# Reading the interface of a minibinder for phosphopantetheine adenylyltransferase

The starting design is a helical minibinder of 71 residues, modelled against phosphopantetheine adenylyltransferase from Myxococcia.

Target sequence: MADRNSTGRLALFPASFDPITNGHLDLIRRSRALFDEIVLAVARNVSKSATFSTEERLDILEAVTGDMDNVSVQVFDGLVVQYAEQIGASAIIRGLRAMSDFEYEFEMALMNKHLAPSVEIVFFMTSQEYLYVSSSRLKELVRFGASIEEFVPAIVAEALKGKLREGASGSSVG

Starting design: GVTKERIEELMEEFAEEVDEPAKETFKAFFLAMVDLKAEAQGGELTEEEVRKLAERAIELAEYRQDYLEDF

Computed backbone of the complex, before any changes:
Amino acid sequence: MADRNSTGRLALFPASFDPITNGHLDLIRRSRALFDEIVLAVARNVSKSATFSTEERLDILEAVTGDMDNVSVQVFDGLVVQYAEQIGASAIIRGLRAMSDFEYEFEMALMNKHLAPSVEIVFFMTSQEYLYVSSSRLKELVRFGASIEEFVPAIVAEALKGKLREGASGSSVG
Amino acid sequence: GVTKERIEELMEEFAEEVDEPAKETFKAFFLAMVDLKAEAQGGELTEEEVRKLAERAIELAEYRQDYLEDF
């Protein structure tokens, strides 16, 4: 019986996803039109304290992307391009928000090409609606009591409010 | 020019300025920059050139880590 070989185009989408936002989802949906499979690669090591544990982030991601039959979720450590090679990804997806990011992104693309010639970096221009959507900004909005439902799926909004709605009530520590 | 051993020594020295999550990326970017710079000029690098590459590699590694954490 012949071995099964993947000939599909696999793309890696690395981020902390702490939490996932509608900005991430926009890129995921647009990339699904270009690639056969998308792996959401959750970065385990972050320099800032994560709001959600790795397990919580995986659970949220699976809930939000569960109806997307070509999207899967994995955790990675270490160098993103080496992980991309390990799983046979042909591309890494990145969003661009600002012209100042382009200089860094261009230089990183040269480094990544040297390190992993078989892996391309694919840039999506961030949609205007999501230019100011980031996981950090959502956390600030929640802490100030502002509405976030337009920026994330409902399950994410409830999870983030539950996680950060503390302090003054004396029911938890922040 | 500087030797491979000296380049690695400088890499470890500058890695101390990099937060743990970004250290592996810094080292990979630094070595790639050294290779590419040496190829582009057709010869050995000076210690000053290598140090400038290390500083830039720190910037790229930190930018990349911030992107992963914030985007």

Binder helix 2 lies against the target's Leu79, Met108, Met111, His114 and Leu115. Helix 3 crosses the target's Tyr104, Glu107 and Met108, and its tail reaches target Ser16, the Asn45–Ser47 loop and Ser135.

All structures and effects on binding here are computed, not measured. Each mutant changes one binder residue and is compared with the parent sequence, the best design up to that point.

## The helix 3 tail and the face of helix 2

What happens when E69S shortens a side chain near the end of helix 3?

Result: The mutation is predicted to be tolerated, and the parent sequence stays. Glu69 rests on target Val46 and Ser47 and hydrogen-bonds to the latter, while serine only grazes target Ser16 and Ser135. New contacts elsewhere, including a backbone bond from binder Phe71 to target Ser135, may compensate.

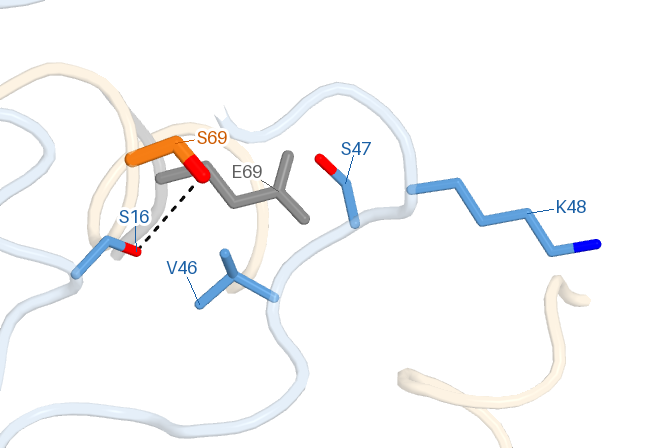
E69S near target Ser16, Val46, Ser47 and Lys48, with the old side chain gray, the new one orange and target residues blue. Here and below, any dashes link polar atoms that lie close in one sampled model; only those that persist from model to model count as bonds in the text.

How does F29Y, which adds a hydroxyl to a ring on helix 2, affect binding?

Result: It is predicted to improve binding and becomes the parent sequence. Tyrosine keeps phenylalanine's contacts with target Met108, Met111 and Leu115, and also touches and hydrogen-bonds to target Asn112. The gain probably comes from reaching a polar partner without giving up hydrophobic packing.

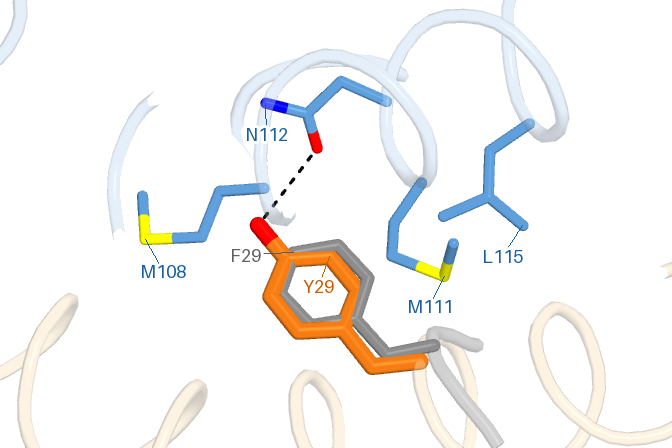
F29Y with target Met108, Met111, Asn112 and Leu115.

What follows when Q65N shortens an amide side chain on helix 3?

Result: The calculation disfavors this mutant, so it is dropped. In this parent sequence Gln65 only skims the target's Asn45–Ser47 loop, whereas asparagine meets Val46 and bonds to its backbone. However, binder Glu69 loses its bond to the backbone of target Ser47, so one loop contact may come at another's expense.

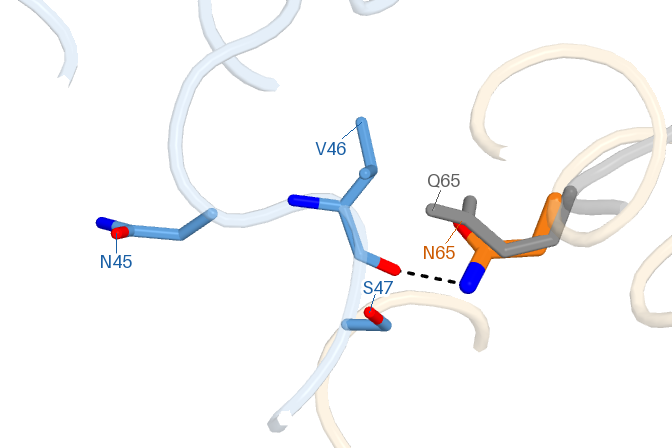
Q65N beside target Asn45, Val46 and Ser47.

What is the effect of removing a charge from the helix 3 tail with E69Q?

Result: Affinity is expected to fall, and Glu69 stays. Glutamine keeps a backbone bond to target Ser16 and still touches Ser47, but loses both hydrogen bonds to Ser47 and the contact with Val46. An amide may suit this loop less well than a carboxylate, though serine's earlier result suggests those bonds are not indispensable.

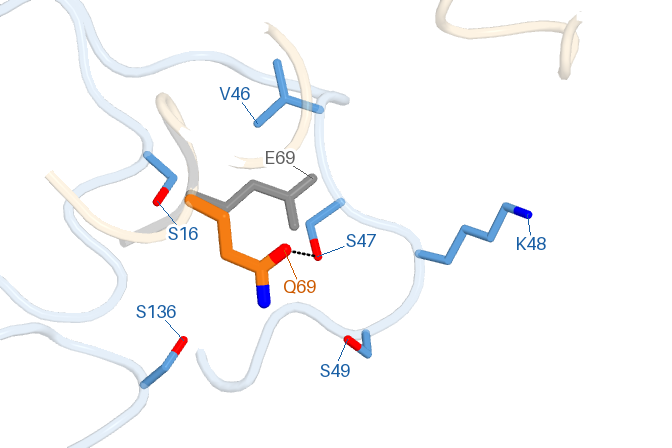
E69Q among target Ser16, Val46, Ser47, Lys48, Ser49 and Ser136.

## Along helix 3

How does the complex respond to L60K, a positive charge in the middle of helix 3?

Result: L60K is predicted to be severely damaging and is discarded. Leu60 nestles against target Tyr104, Glu107 and Met108. Lysine forms a salt bridge with Glu107 but leaves Tyr104, the binder shifts, and its Tyr29 loses the bond to target Asn112. An ion pair seems a poor exchange for leucine's nonpolar fit.

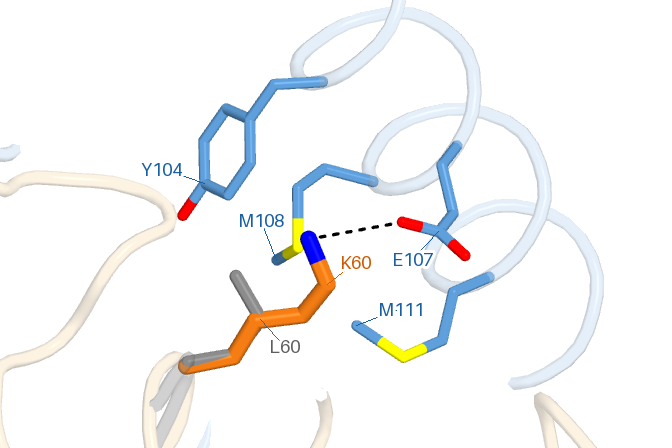
L60K with target Tyr104, Glu107, Met108 and Met111, the old binder laid onto the new pose.

And what of reversing the charge in the tail with E69K?

Result: This mutant is predicted to impair binding and is not kept. Lysine gives up glutamate's contacts with target Val46 and Ser47 and only brushes Ser16. Disengagement from the loop may contribute, although it carried no clear penalty with serine.

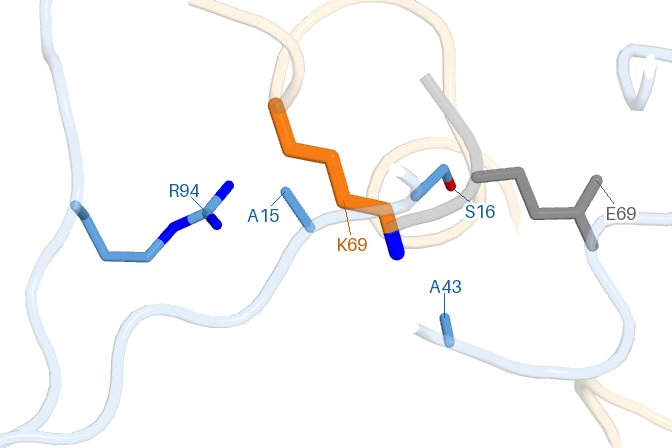
E69K near target Ala15, Ser16, Ala43 and Arg94, the old binder laid onto the new pose.

How does L60M, an exchange of one hydrophobic residue for another, fare?

Result: The mutation is expected to reduce affinity, so Leu60 remains. Methionine keeps all of leucine's partners and adds target Met111, so its own contacts do not explain the drop. A longer, more flexible chain may fit less snugly than a branched one.

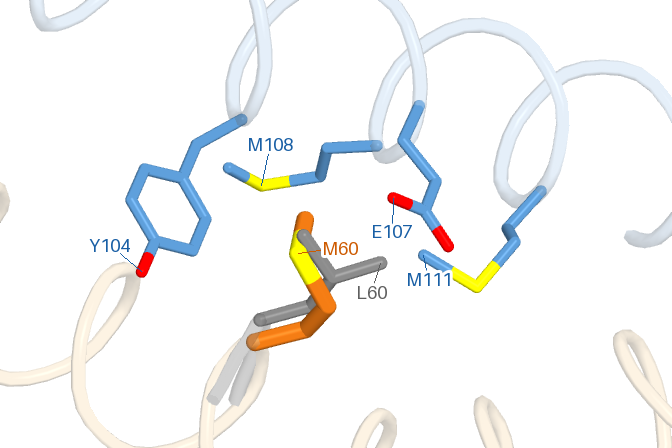
L60M with target Tyr104, Glu107, Met108 and Met111.

What does R64E, a charge reversal one turn further along helix 3, do?

Result: R64E is predicted to stabilize the complex and joins F29Y in the parent sequence. Arg64 lies against target Val80 and Met108. Glutamate lets go of Val80, keeps Met108 and forms a salt bridge with target Arg94. Replacing a like charge near that arginine with an opposite one is the likely benefit.

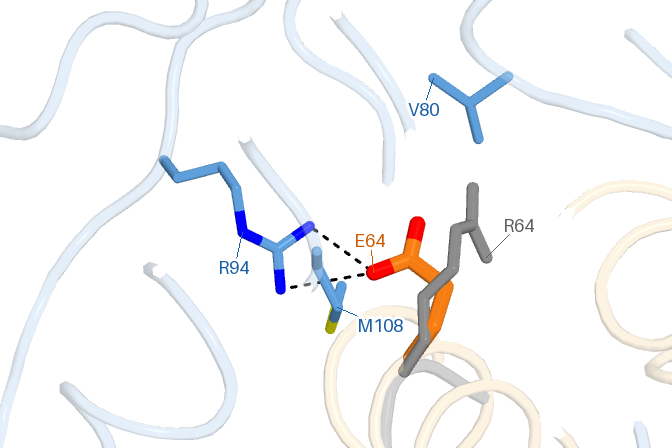
R64E with target Val80, Arg94 and Met108.

What happens when L60V puts a smaller branched residue in the middle of helix 3?

Result: The calculation neither favors nor disfavors it, and the parent sequence is unchanged. Valine retains target Tyr104 and Met108 and trades Glu107 for Met111. A compact, branched hydrocarbon appears sufficient here.

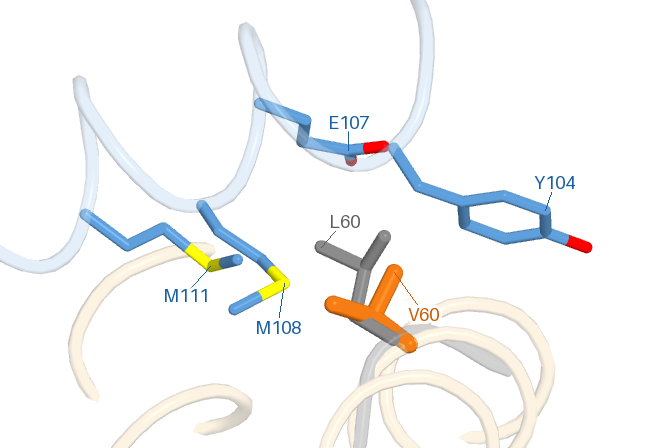
L60V with target Tyr104, Glu107, Met108 and Met111.

## The rim and center of the interface

How does P21G, which loosens the start of helix 2, affect the complex?

Result: Affinity is expected to stay about the same, and proline is retained. Pro21 sits against target Asn45, Val46 and Ser47, whereas glycine hardly reaches the loop. Binder Asp19 gains a contact with target Lys48 and binder Gln65 moves to target Val46, which may offset the loss.

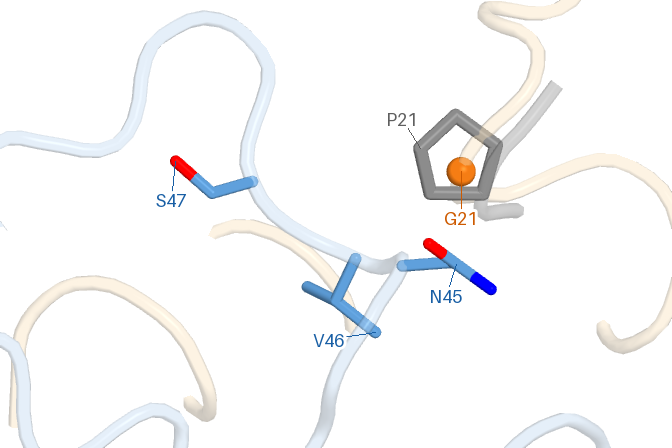
P21G beside target Asn45, Val46 and Ser47.

What does E69K do now that the parent sequence carries R64E?

Result: This time it is predicted to be tolerated, though it is not adopted. Lysine lacks glutamate's hydrogen bonds to target Ser47, but stays against Val46 and Ser47 and keeps the backbone bond to Ser16. The effect of a mutation here seems to depend on the surrounding sequence.

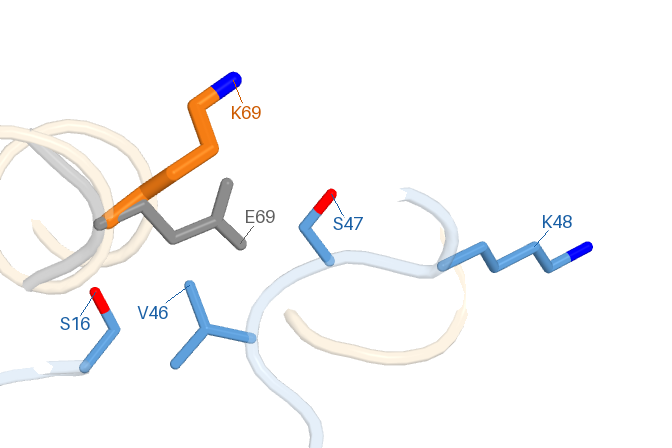
E69K with target Ser16, Val46, Ser47 and Lys48.

How does L60M behave in this same background?

Result: Again the calculation disfavors it, and it is set aside. Methionine once more adds target Met111 to leucine's partners, but now binder Tyr29 loses its contact and bond with target Asn112. The longer chain may disturb the neighboring helix, although that bond survived in the earlier methionine mutant.

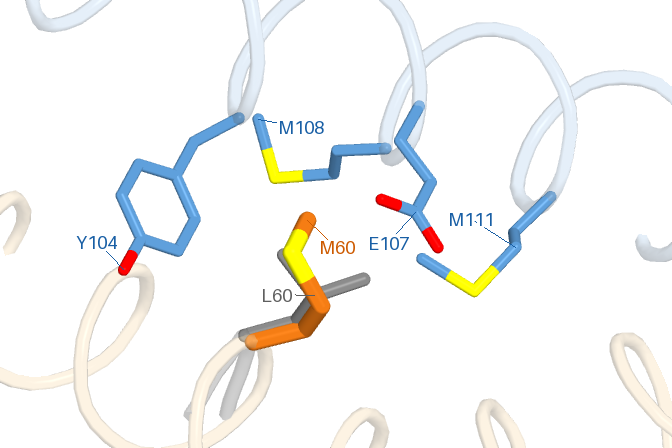
L60M against target Tyr104, Glu107, Met108 and Met111.

What is the consequence of D35T, further along helix 2?

Result: Binding is predicted to be essentially unaffected, and Asp35 stays. Aspartate hydrogen-bonds to target His114, which threonine scarcely touches. This bond comes and goes among the other mutants too, suggesting that it contributes little.

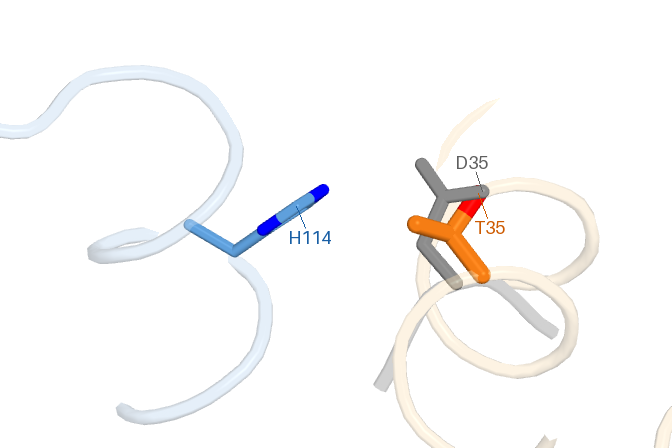
D35T beside target His114.

What happens when Y67N replaces a ring on helix 3 with a small amide?

Result: The mutation is predicted to destabilize the complex and is not carried forward. Tyr67 leans on target Arg94 and hydrogen-bonds to the backbone of Gly95. Asparagine makes only glancing contact with target Arg94 and Glu105, so it is probably too short to fill either role.

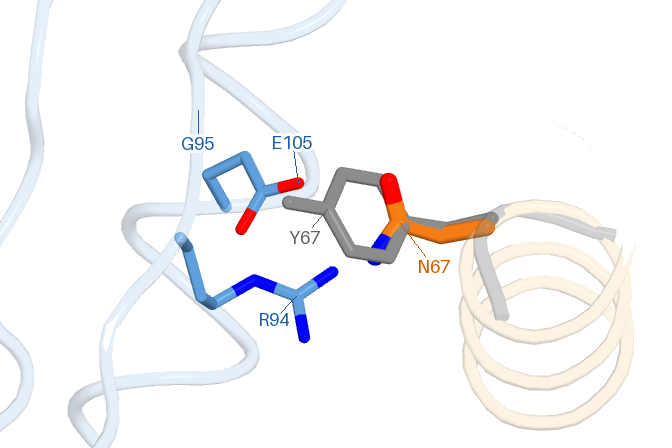
Y67N with target Arg94, Gly95 and Glu105.

How does L60H, a polar ring in the middle of helix 3, compare with leucine?

Result: Reduced affinity is expected, and leucine stays. Histidine keeps leucine's partners, adds target Met111 and hydrogen-bonds to target Glu107. Meanwhile binder Tyr29 parts from target Asn112, and binder Arg56 no longer packs against Glu107. The ring may gain its contacts by displacing its neighbors.

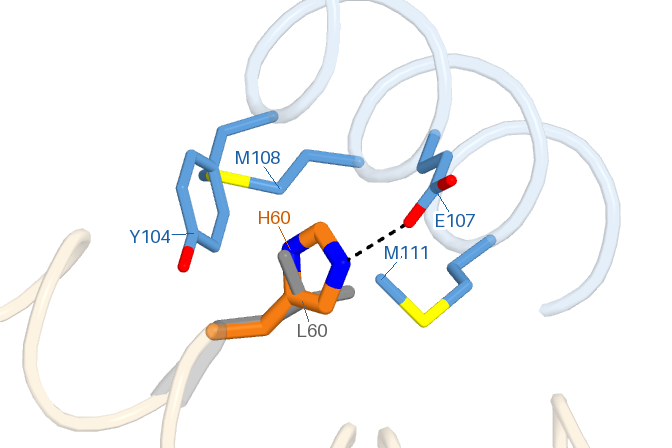
L60H with target Tyr104, Glu107, Met108 and Met111.

What does D19T do in the loop before helix 2?

Result: The mutation is predicted to be neutral and is not adopted. Both aspartate and threonine lie at the very edge of target Ser47, so there is little interaction to gain or lose.

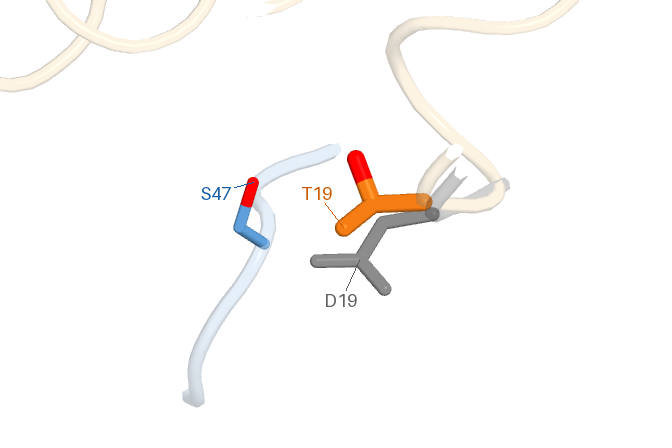
D19T near target Ser47.

## What this target wants from a binder

The best design is F29Y+R64E. The calculation strongly favors it over the starting design, and its interface is predicted with confidence.

Final design: GVTKERIEELMEEFAEEVDEPAKETFKAYFLAMVDLKAEAQGGELTEEEVRKLAERAIELAEYEQDYLEDF

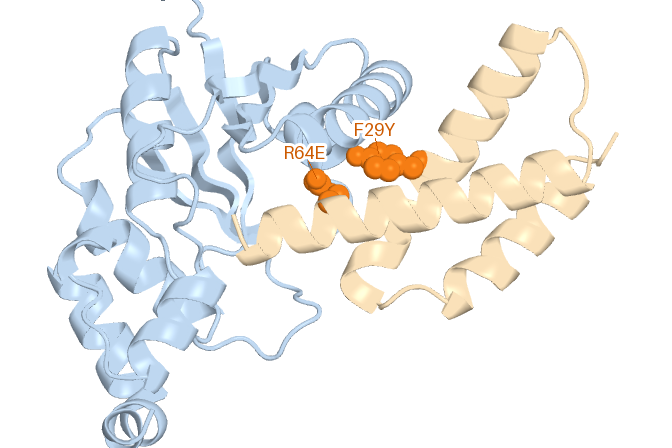
The final complex, with the target pale blue, the binder pale orange and side chains that differ from the start as orange spheres.

The predictions favor a hydrophobic center with well-placed polar partners around it. Binder position 29 does best with tyrosine, which covers target Met108, Met111 and Leu115 while bonding to Asn112. Position 60 suits a compact, branched hydrocarbon, leucine or valine, against target Tyr104 and Met108. Position 64 prefers glutamate to arginine opposite target Arg94, and position 67 prefers tyrosine, long enough to reach target Gly95. Binder Arg56, Tyr63, Leu68, Asp70 and Phe71 also support the modelled interface, but their importance is untested.

Binder positions 19, 21 and 35 each tolerate the one substitution tried. Position 69 depends on context, but nothing tried there surpasses glutamate.

The predictions argue against methionine, histidine and especially lysine at position 60, asparagine at 65 or 67, and glutamine at 69. A new hydrogen bond or salt bridge appears most useful when the contacts around it largely survive.